# Computed effects of substitutions in a nanobody against a PAS domain-containing protein

The target is a PAS domain-containing protein from Fluviispira sanaruensis.

Target sequence: MMDIIMILSNINNYFDFKEIHTLCPFGQNDMFSIVNILSEVLFASEGLKNFLGITDEEIIGKSSYDFTLQVENHEISETHGKLITEIGIVTKIKFRLIHKSGELFWVESTAKSFTQKNSEDTMFFCLMKQIHCF

Starting nanobody sequence, numbered sequentially along the chain: QVQLVETGGGLVQPGGSLRLSCAASGFTLSRSFIGWARQVPGKGLEWVSYIGLFDYTLYQDSVKGRFTISRDNAKSTVYLQMNSLKPEDTAVYYCATSSGFSKSEPRFDSWGQGTQVTVSS

All structures and effects reported here are computed, not measured: each effect comes from comparing how favourably a structure prediction model rates the modelled interfaces.

1. The first candidate carries Leu58Gln and Arg107Lys. In the parent sequence, Leu58 in CDR2 lies against the target's Gly81 and Thr85, while Arg107 in CDR3 forms a salt bridge with the target's Asp121. The predicted effect is negative, and the parent sequence is kept. The model does not place either new side chain reliably. Polar Gln probably replaces Leu's greasy contact poorly, although the share owed to Lys107, which keeps the positive charge, is unknown.

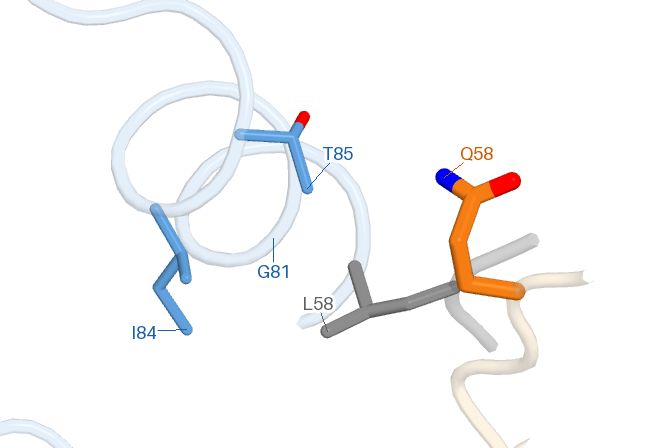
Close-up of Leu58Gln, with the old side chain in gray, the new one in orange and the target's Gly81, Ile84 and Thr85 in blue. Only one of the repeated predictions is pictured each time, with dashes for its possible hydrogen bonds; a bond that most other predictions lack is treated as absent in the text.

2. Tyr56Met and Leu58Phe both fall in CDR2. Tyr56 covers the target's Ser77, Glu78 and Gly81; its neighbour Leu58 touches Gly81 and Thr85. This candidate comes out behind in the prediction, so neither substitution is carried forward. No dependable new contacts can be read from the model. One possible reason is that Met lacks the aromatic ring and hydroxyl of Tyr, but the pair cannot be separated.

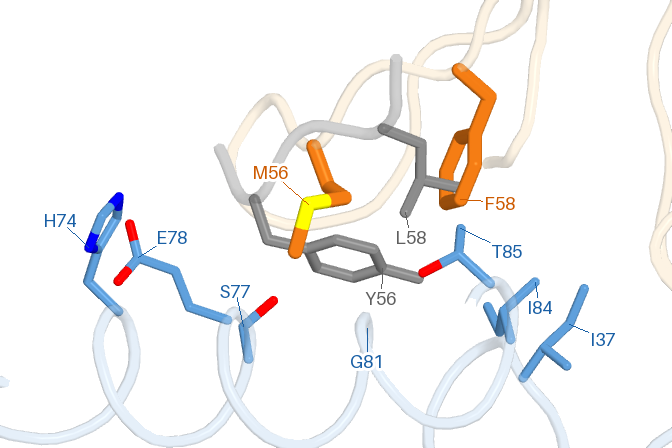
Close-up of Tyr56Met and Leu58Phe near the target's Ser77, Glu78, Gly81 and Thr85.

3. Here Phe54Leu is combined with Leu58Tyr. Phe54 rests on the target's Tyr65 and Asn73, and its backbone hydrogen-bonds to His74; Leu58 again meets Gly81 and Thr85. Relative to the parent sequence, which stays in place, the predicted effect is negative. The new side chains have no trustworthy placement. Leu is smaller than Phe and not aromatic, which may weaken the contact with Tyr65, yet Tyr58 could equally be responsible.

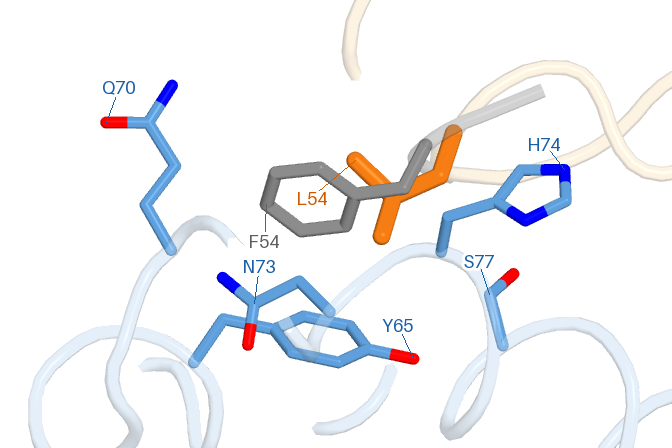
Close-up of Phe54Leu beside the target's Tyr65, Asn73 and His74.

4. Three substitutions come together: Phe33Asn in CDR1, Phe54Gly in CDR2 and Ser104Arg in CDR3. Phe33 sits against the target's Ile37, Phe54 against Tyr65 and Asn73, and the Ser104 side chain hydrogen-bonds to the backbone of Ile84. The candidate comes out behind in the prediction and is dropped. Its contacts are too uncertain to interpret. Gly54 has no side chain to cover Tyr65, a likely loss, but the other two changes may also matter.

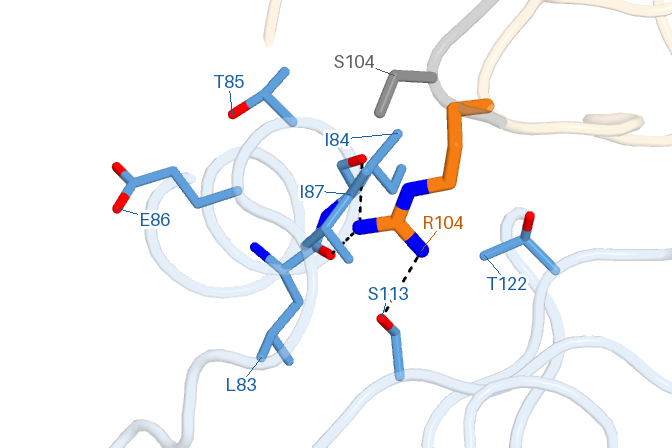
Close-up of Ser104Arg near the target's Ile84 and Thr122.

5. Phe54Leu returns, now with Ser99His and Gly100Leu in CDR3. Phe54 contributes the contacts with the target's Tyr65 and Asn73, whereas Ser99 and Gly100 only graze Ile37. Once more the predicted effect is negative, and the parent sequence is unchanged. None of the three new residues is confidently positioned. Loss of the ring at position 54 is a plausible contributor; the bulk added at 99 and 100 is another, and nothing here distinguishes them.

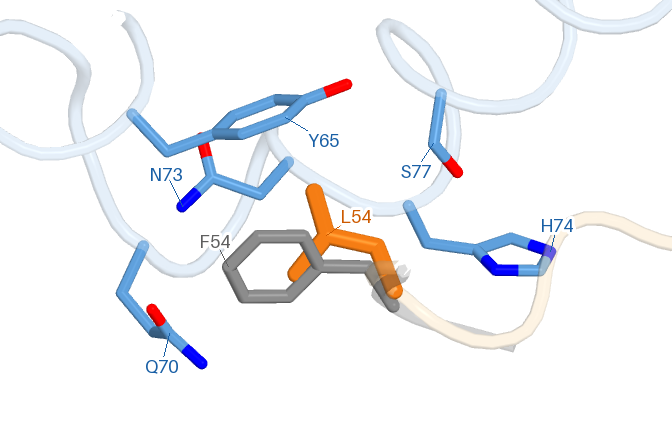
Close-up of Phe54Leu laid onto the earlier design's pose, with the target's Tyr65, Asn73 and His74.

6. The sixth candidate pairs Tyr56His with Phe101Tyr. Tyr56 covers the target's Ser77, Glu78 and Gly81. Phe101, in CDR3, lies against Ile37 and Ile84, while its backbone hydrogen-bonds to Thr122. The prediction places this candidate behind the parent sequence, which is retained. The modelled contacts are not firm enough to describe. His is smaller than Tyr and may cover less of the helix, while Tyr101 brings a polar hydroxyl close to two isoleucines; either could contribute.

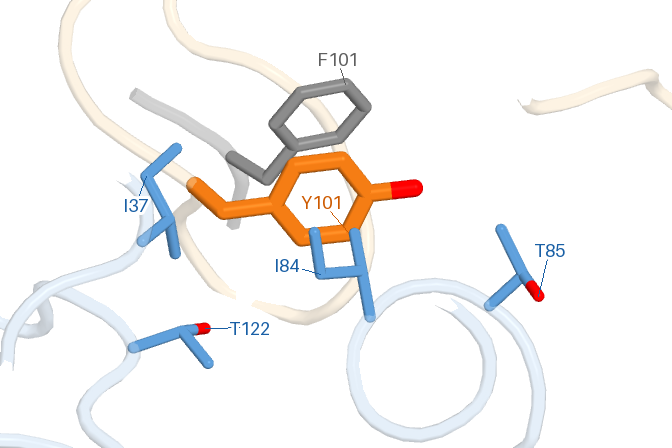
Close-up of Phe101Tyr beside the target's Ile37, Ile84 and Thr122.

7. Phe54Leu, Tyr56Leu and Phe101Ile replace three aromatic residues at once. Between them, the originals touch the target's Tyr65 and Asn73 (Phe54), Ser77, Glu78 and Gly81 (Tyr56), and Ile37 and Ile84 (Phe101). The predicted effect is negative, and all three are set aside. The model gives no reliable replacement contacts. The shared loss of aromatic surface is the simplest explanation, though it cannot be assigned to one position.

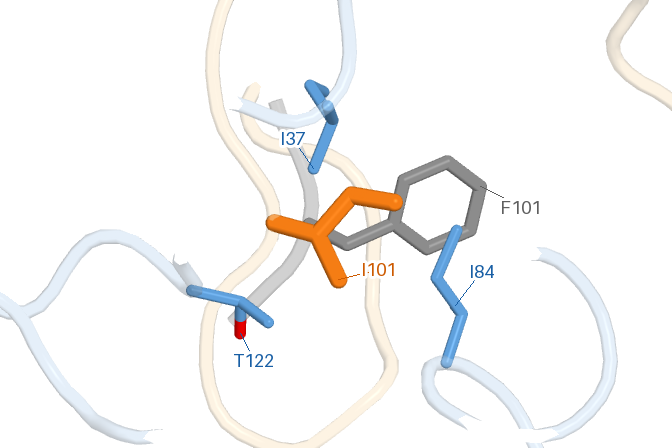
Close-up of Phe101Ile beside the target's Ile37, Ile84 and Thr122.

8. In Tyr56Phe, only the hydroxyl is removed from a residue that covers the target's Ser77, Glu78 and Gly81. Leu58His accompanies it, altering the contact with Gly81 and Thr85. This candidate also comes out behind in the prediction, leaving the parent sequence as it was. Neither new side chain has a settled position. Polar His is probably a weaker partner than Leu for this surface, but the missing hydroxyl at 56 may also count.

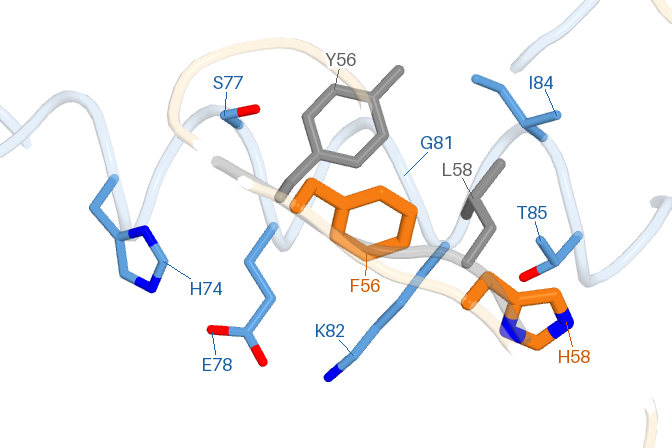
Close-up of Tyr56Phe and Leu58His near the target's Ser77, Glu78, Gly81 and Thr85.

9. The same two positions change again, as Tyr56Gln and Leu58Thr. The parent residues supply the contacts with the target's Ser77, Glu78 and Gly81, and with Gly81 and Thr85, respectively. The predicted effect is negative; Tyr56 and Leu58 remain. The new contacts cannot be read with confidence. Both replacements are less hydrophobic than the originals, which probably reduces nonpolar contact with the helix.

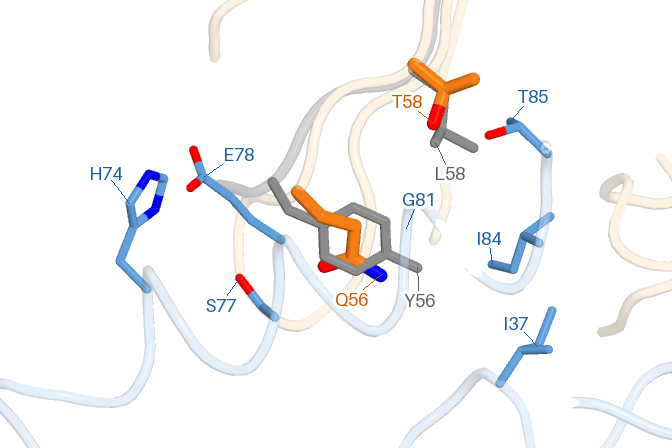
Close-up of Tyr56Gln and Leu58Thr laid onto the earlier design's pose, with the target's Ser77, Glu78, Gly81 and Thr85.

10. Tyr56Leu is joined by Gly100Asp. Tyr56 has the contacts with the target's Ser77, Glu78 and Gly81, while Gly100 makes only marginal contact with Ile37. Compared with the parent sequence, which is kept, the candidate comes out behind in the prediction. Its interface is not modelled firmly enough to list contacts. Leu gives up the ring and hydroxyl of Tyr, and Asp introduces a charge near a hydrophobic residue; both are possible causes.

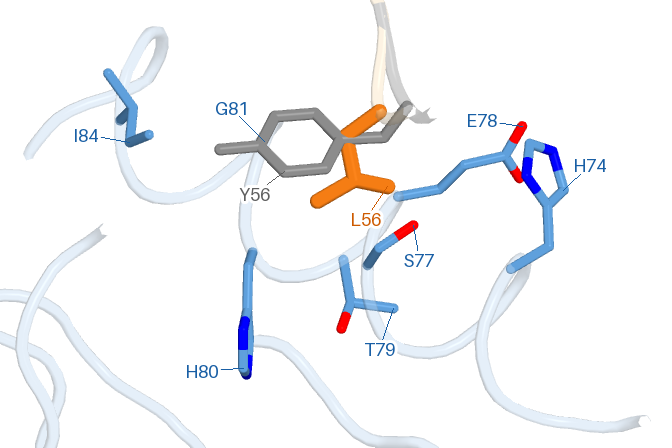
Close-up of Tyr56Leu laid onto the earlier design's pose, with the target's Ser77, Glu78 and Gly81.

11. Leu58Ser is tested alone. Leu58 lies against the target's Gly81 and Thr85, and Ser is both smaller and more polar. The predicted effect is negative, and Leu58 stays. Ser58 has no reliable contacts in the model. With no other change present, the result can be assigned to this position, and lost hydrophobic contact is the likely reason.

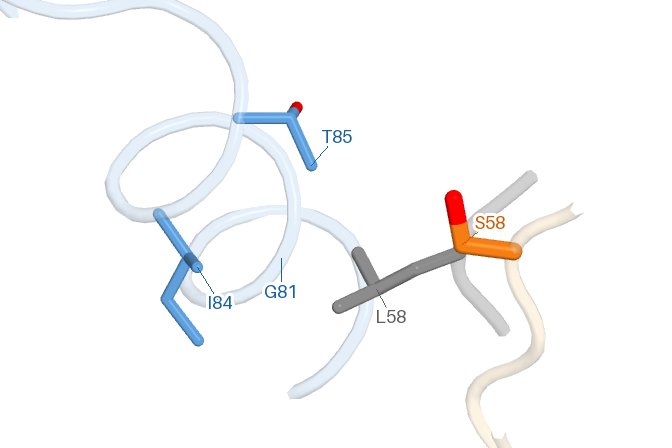
Close-up of Leu58Ser beside the target's Gly81, Ile84 and Thr85.

12. Phe54Gly is also a single substitution. It removes the side chain that rests on the target's Tyr65 and Asn73, at a residue whose backbone hydrogen-bonds to His74. The candidate comes out behind in the prediction, so Phe54 is retained. The position of Gly54 at the interface is uncertain. The absence of an aromatic side chain probably accounts for the result.

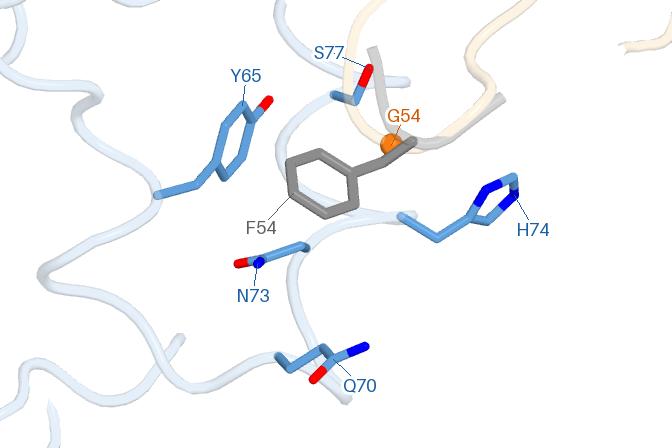
Close-up of Phe54Gly beside the target's Tyr65, Asn73 and His74.

13. Leu53Val and Phe101Trp are introduced together. Leu53 touches the target's Leu38 and Tyr65, with a backbone hydrogen bond to Ser77; Phe101 meets Ile37 and Ile84 and hydrogen-bonds through its backbone to Thr122. The predicted effect is strongly positive, and both substitutions enter the parent sequence. Val53 keeps its side-chain contacts but loses the bond to Ser77. Trp101 preserves every listed contact of Phe101, and Tyr56 now also reaches Ile84. Trp's larger aromatic surface may help against the isoleucines, although the two changes are not separated.

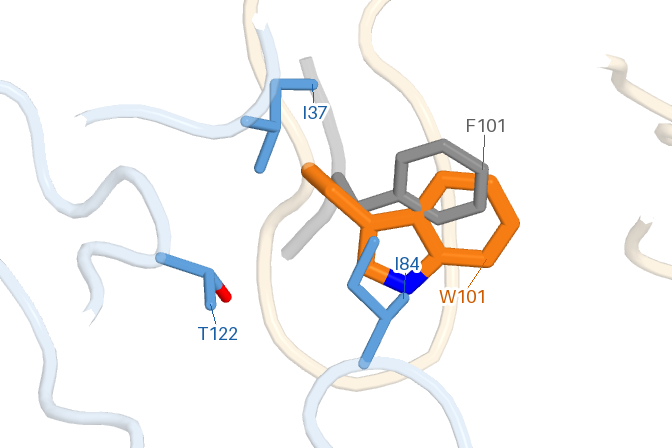
Close-up of Phe101Trp beside the target's Ile37, Ile84 and Thr122.

14. Ser102Gly acts on a CDR3 residue whose side chain hydrogen-bonds to the backbone of the target's Glu120. The predicted effect is strongly negative, and Ser102 is kept. The model finds no dependable placement for Gly102. Gly has no hydroxyl and cannot make the side-chain hydrogen bond, which is the probable reason for the loss.

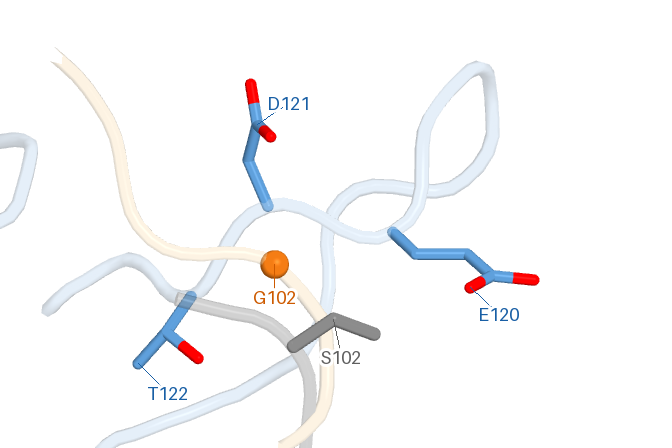
Close-up of Ser102Gly beside the target's Glu120, Asp121 and Thr122.

15. Asp55Asn removes a negative charge from CDR2 while hardly altering side-chain size. Asp55 has only slight contact with the target's His74. Even so, this candidate comes out far behind in the prediction, and Asp55 remains. Asn55 keeps the same slight contact, while Val53 loses its contact with Leu38. The lost charge may matter near His74, but the contacts only partly explain so large an effect.

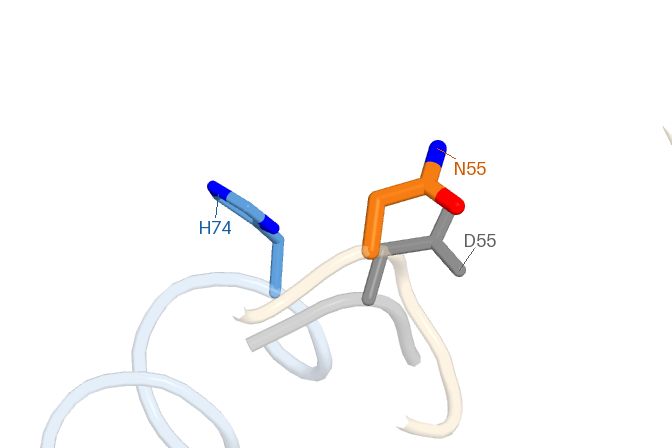
Close-up of Asp55Asn beside the target's His74.

16. Phe54Tyr retains the ring and adds a hydroxyl. In the current parent sequence, Phe54 touches the target's Tyr65 and Asn73, and its backbone hydrogen-bonds to His74 and Ser77. The predicted effect is positive, and Tyr54 is carried forward. All of those contacts persist, with none added, so they do not explain the gain. The added polarity may suit a surface that includes Asn73.

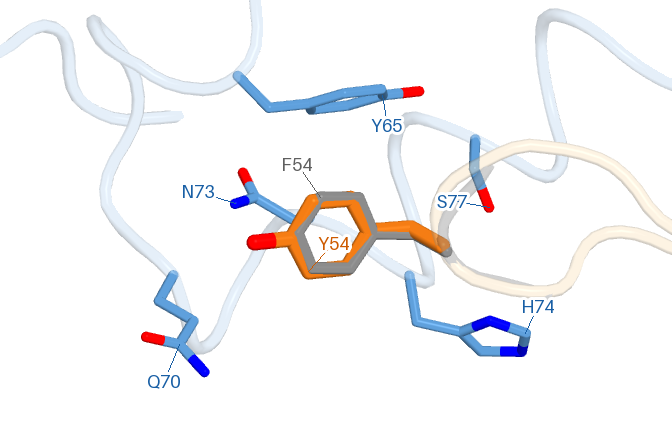
Close-up of Phe54Tyr beside the target's Tyr65, Asn73, His74 and Ser77.

17. Ser32Thr, Phe33Asn and Gly52Leu are combined. Ser32 merely brushes the target's Leu38, Phe33 lies against Ile37, and Gly52 has no steady contact. The candidate comes out ahead in the prediction, and all three join the parent sequence. The Asn33 side chain hydrogen-bonds to the backbone of Ile37 and touches Leu38; Leu52 reaches His80. Val53 and Tyr56 gain backbone hydrogen bonds to Ser77, and Tyr56 regains Glu78. In exchange, Tyr54 loses its bond to Ser77, and Tyr56 loses its links to Ile37 and Ile84. The new contacts of Asn33 and Leu52 may outweigh these losses, but no single substitution can be credited.

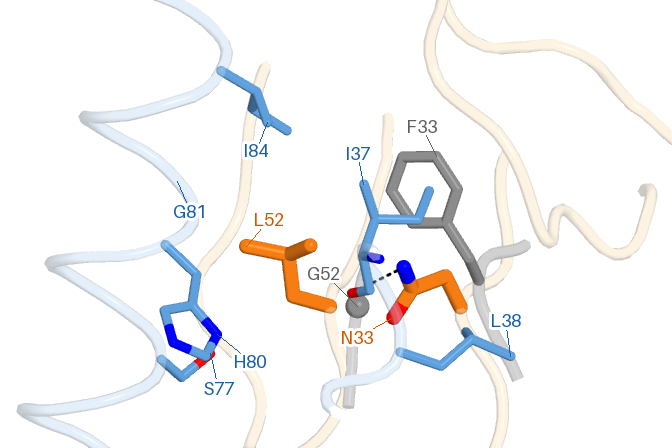
Close-up of Phe33Asn and Gly52Leu near the target's Ile37, Leu38 and His80.

18. Thr32His places a larger, aromatic side chain where Thr32 has only slight contact with the target's Leu38. The predicted effect is neutral, and Thr32 is kept. His32 makes the same slight contact, consistent with a position at the margin of the interface.

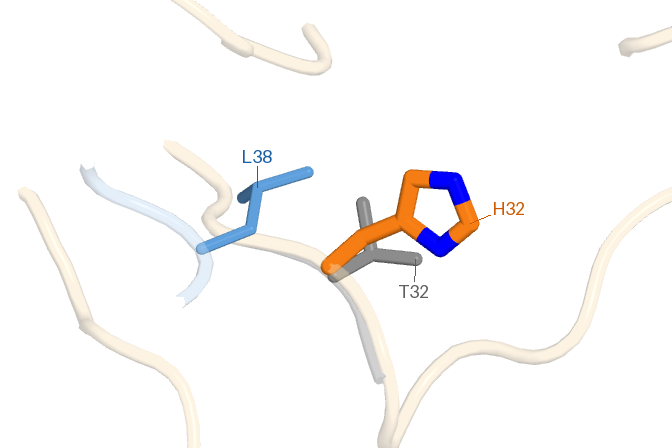
Close-up of Thr32His beside the target's Leu38.

The best-predicted design is therefore the parent sequence after candidate 17. It carries Ser32Thr, Phe33Asn, Gly52Leu, Leu53Val, Phe54Tyr and Phe101Trp, and comes out far ahead of the starting nanobody in the prediction.

Final nanobody sequence: QVQLVETGGGLVQPGGSLRLSCAASGFTLSRTNIGWARQVPGKGLEWVSYILVYDYTLYQDSVKGRFTISRDNAKSTVYLQMNSLKPEDTAVYYCATSSGWSKSEPRFDSWGQGTQVTVSS

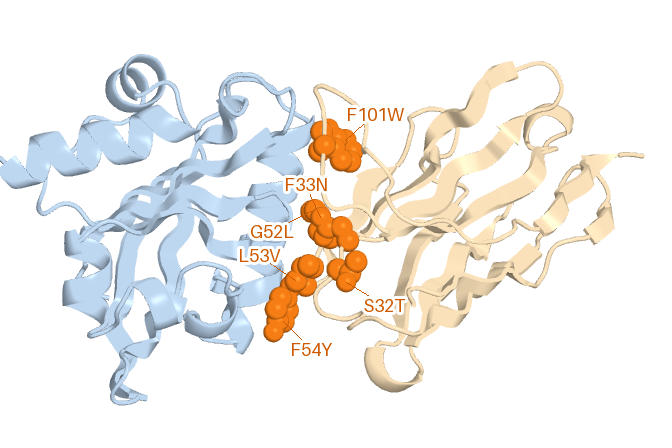
The whole final complex, with the target in pale blue, the binder in pale orange and the side chains that differ from the start as orange spheres.

What the predictions favor is a binder with aromatic and hydrophobic side chains across the target's helices, supported by specific polar contacts at the edges. At binder position 54, an aromatic residue is preferred over the target's Tyr65 and Asn73: Tyr improves on Phe, Gly alone is unfavourable, and Leu appears only in losing combinations. Position 58 favors Leu against Gly81 and Thr85. Ser alone is unfavourable there, and Gln, Phe, Tyr, His and Thr all fall behind in combinations. Tyr56 is best left alone, with the caution that each of its replacements was tested alongside another change.

At position 101, Trp between Ile37 and Ile84 belongs to the strongly favoured pair with Val53, whereas Tyr and Ile occur only in losing combinations. Ser102 and Asp55 should be kept, since single changes at both carry large predicted penalties. Arg107, which pairs with the target's Asp121, and Ser104, which bonds to Ile84, also merit caution, though their replacements were never isolated. The same applies to adding bulk or charge at Ser99 and Gly100.

Position 33 depends on context: Asn appears in one losing and one winning combination. Leu52 offers a contact with His80, but its separate value is unknown. Position 32 tolerates Thr or His about equally. Arg31, modelled in a salt bridge with the target's Asp66 in the final design, was not varied, so its importance remains open.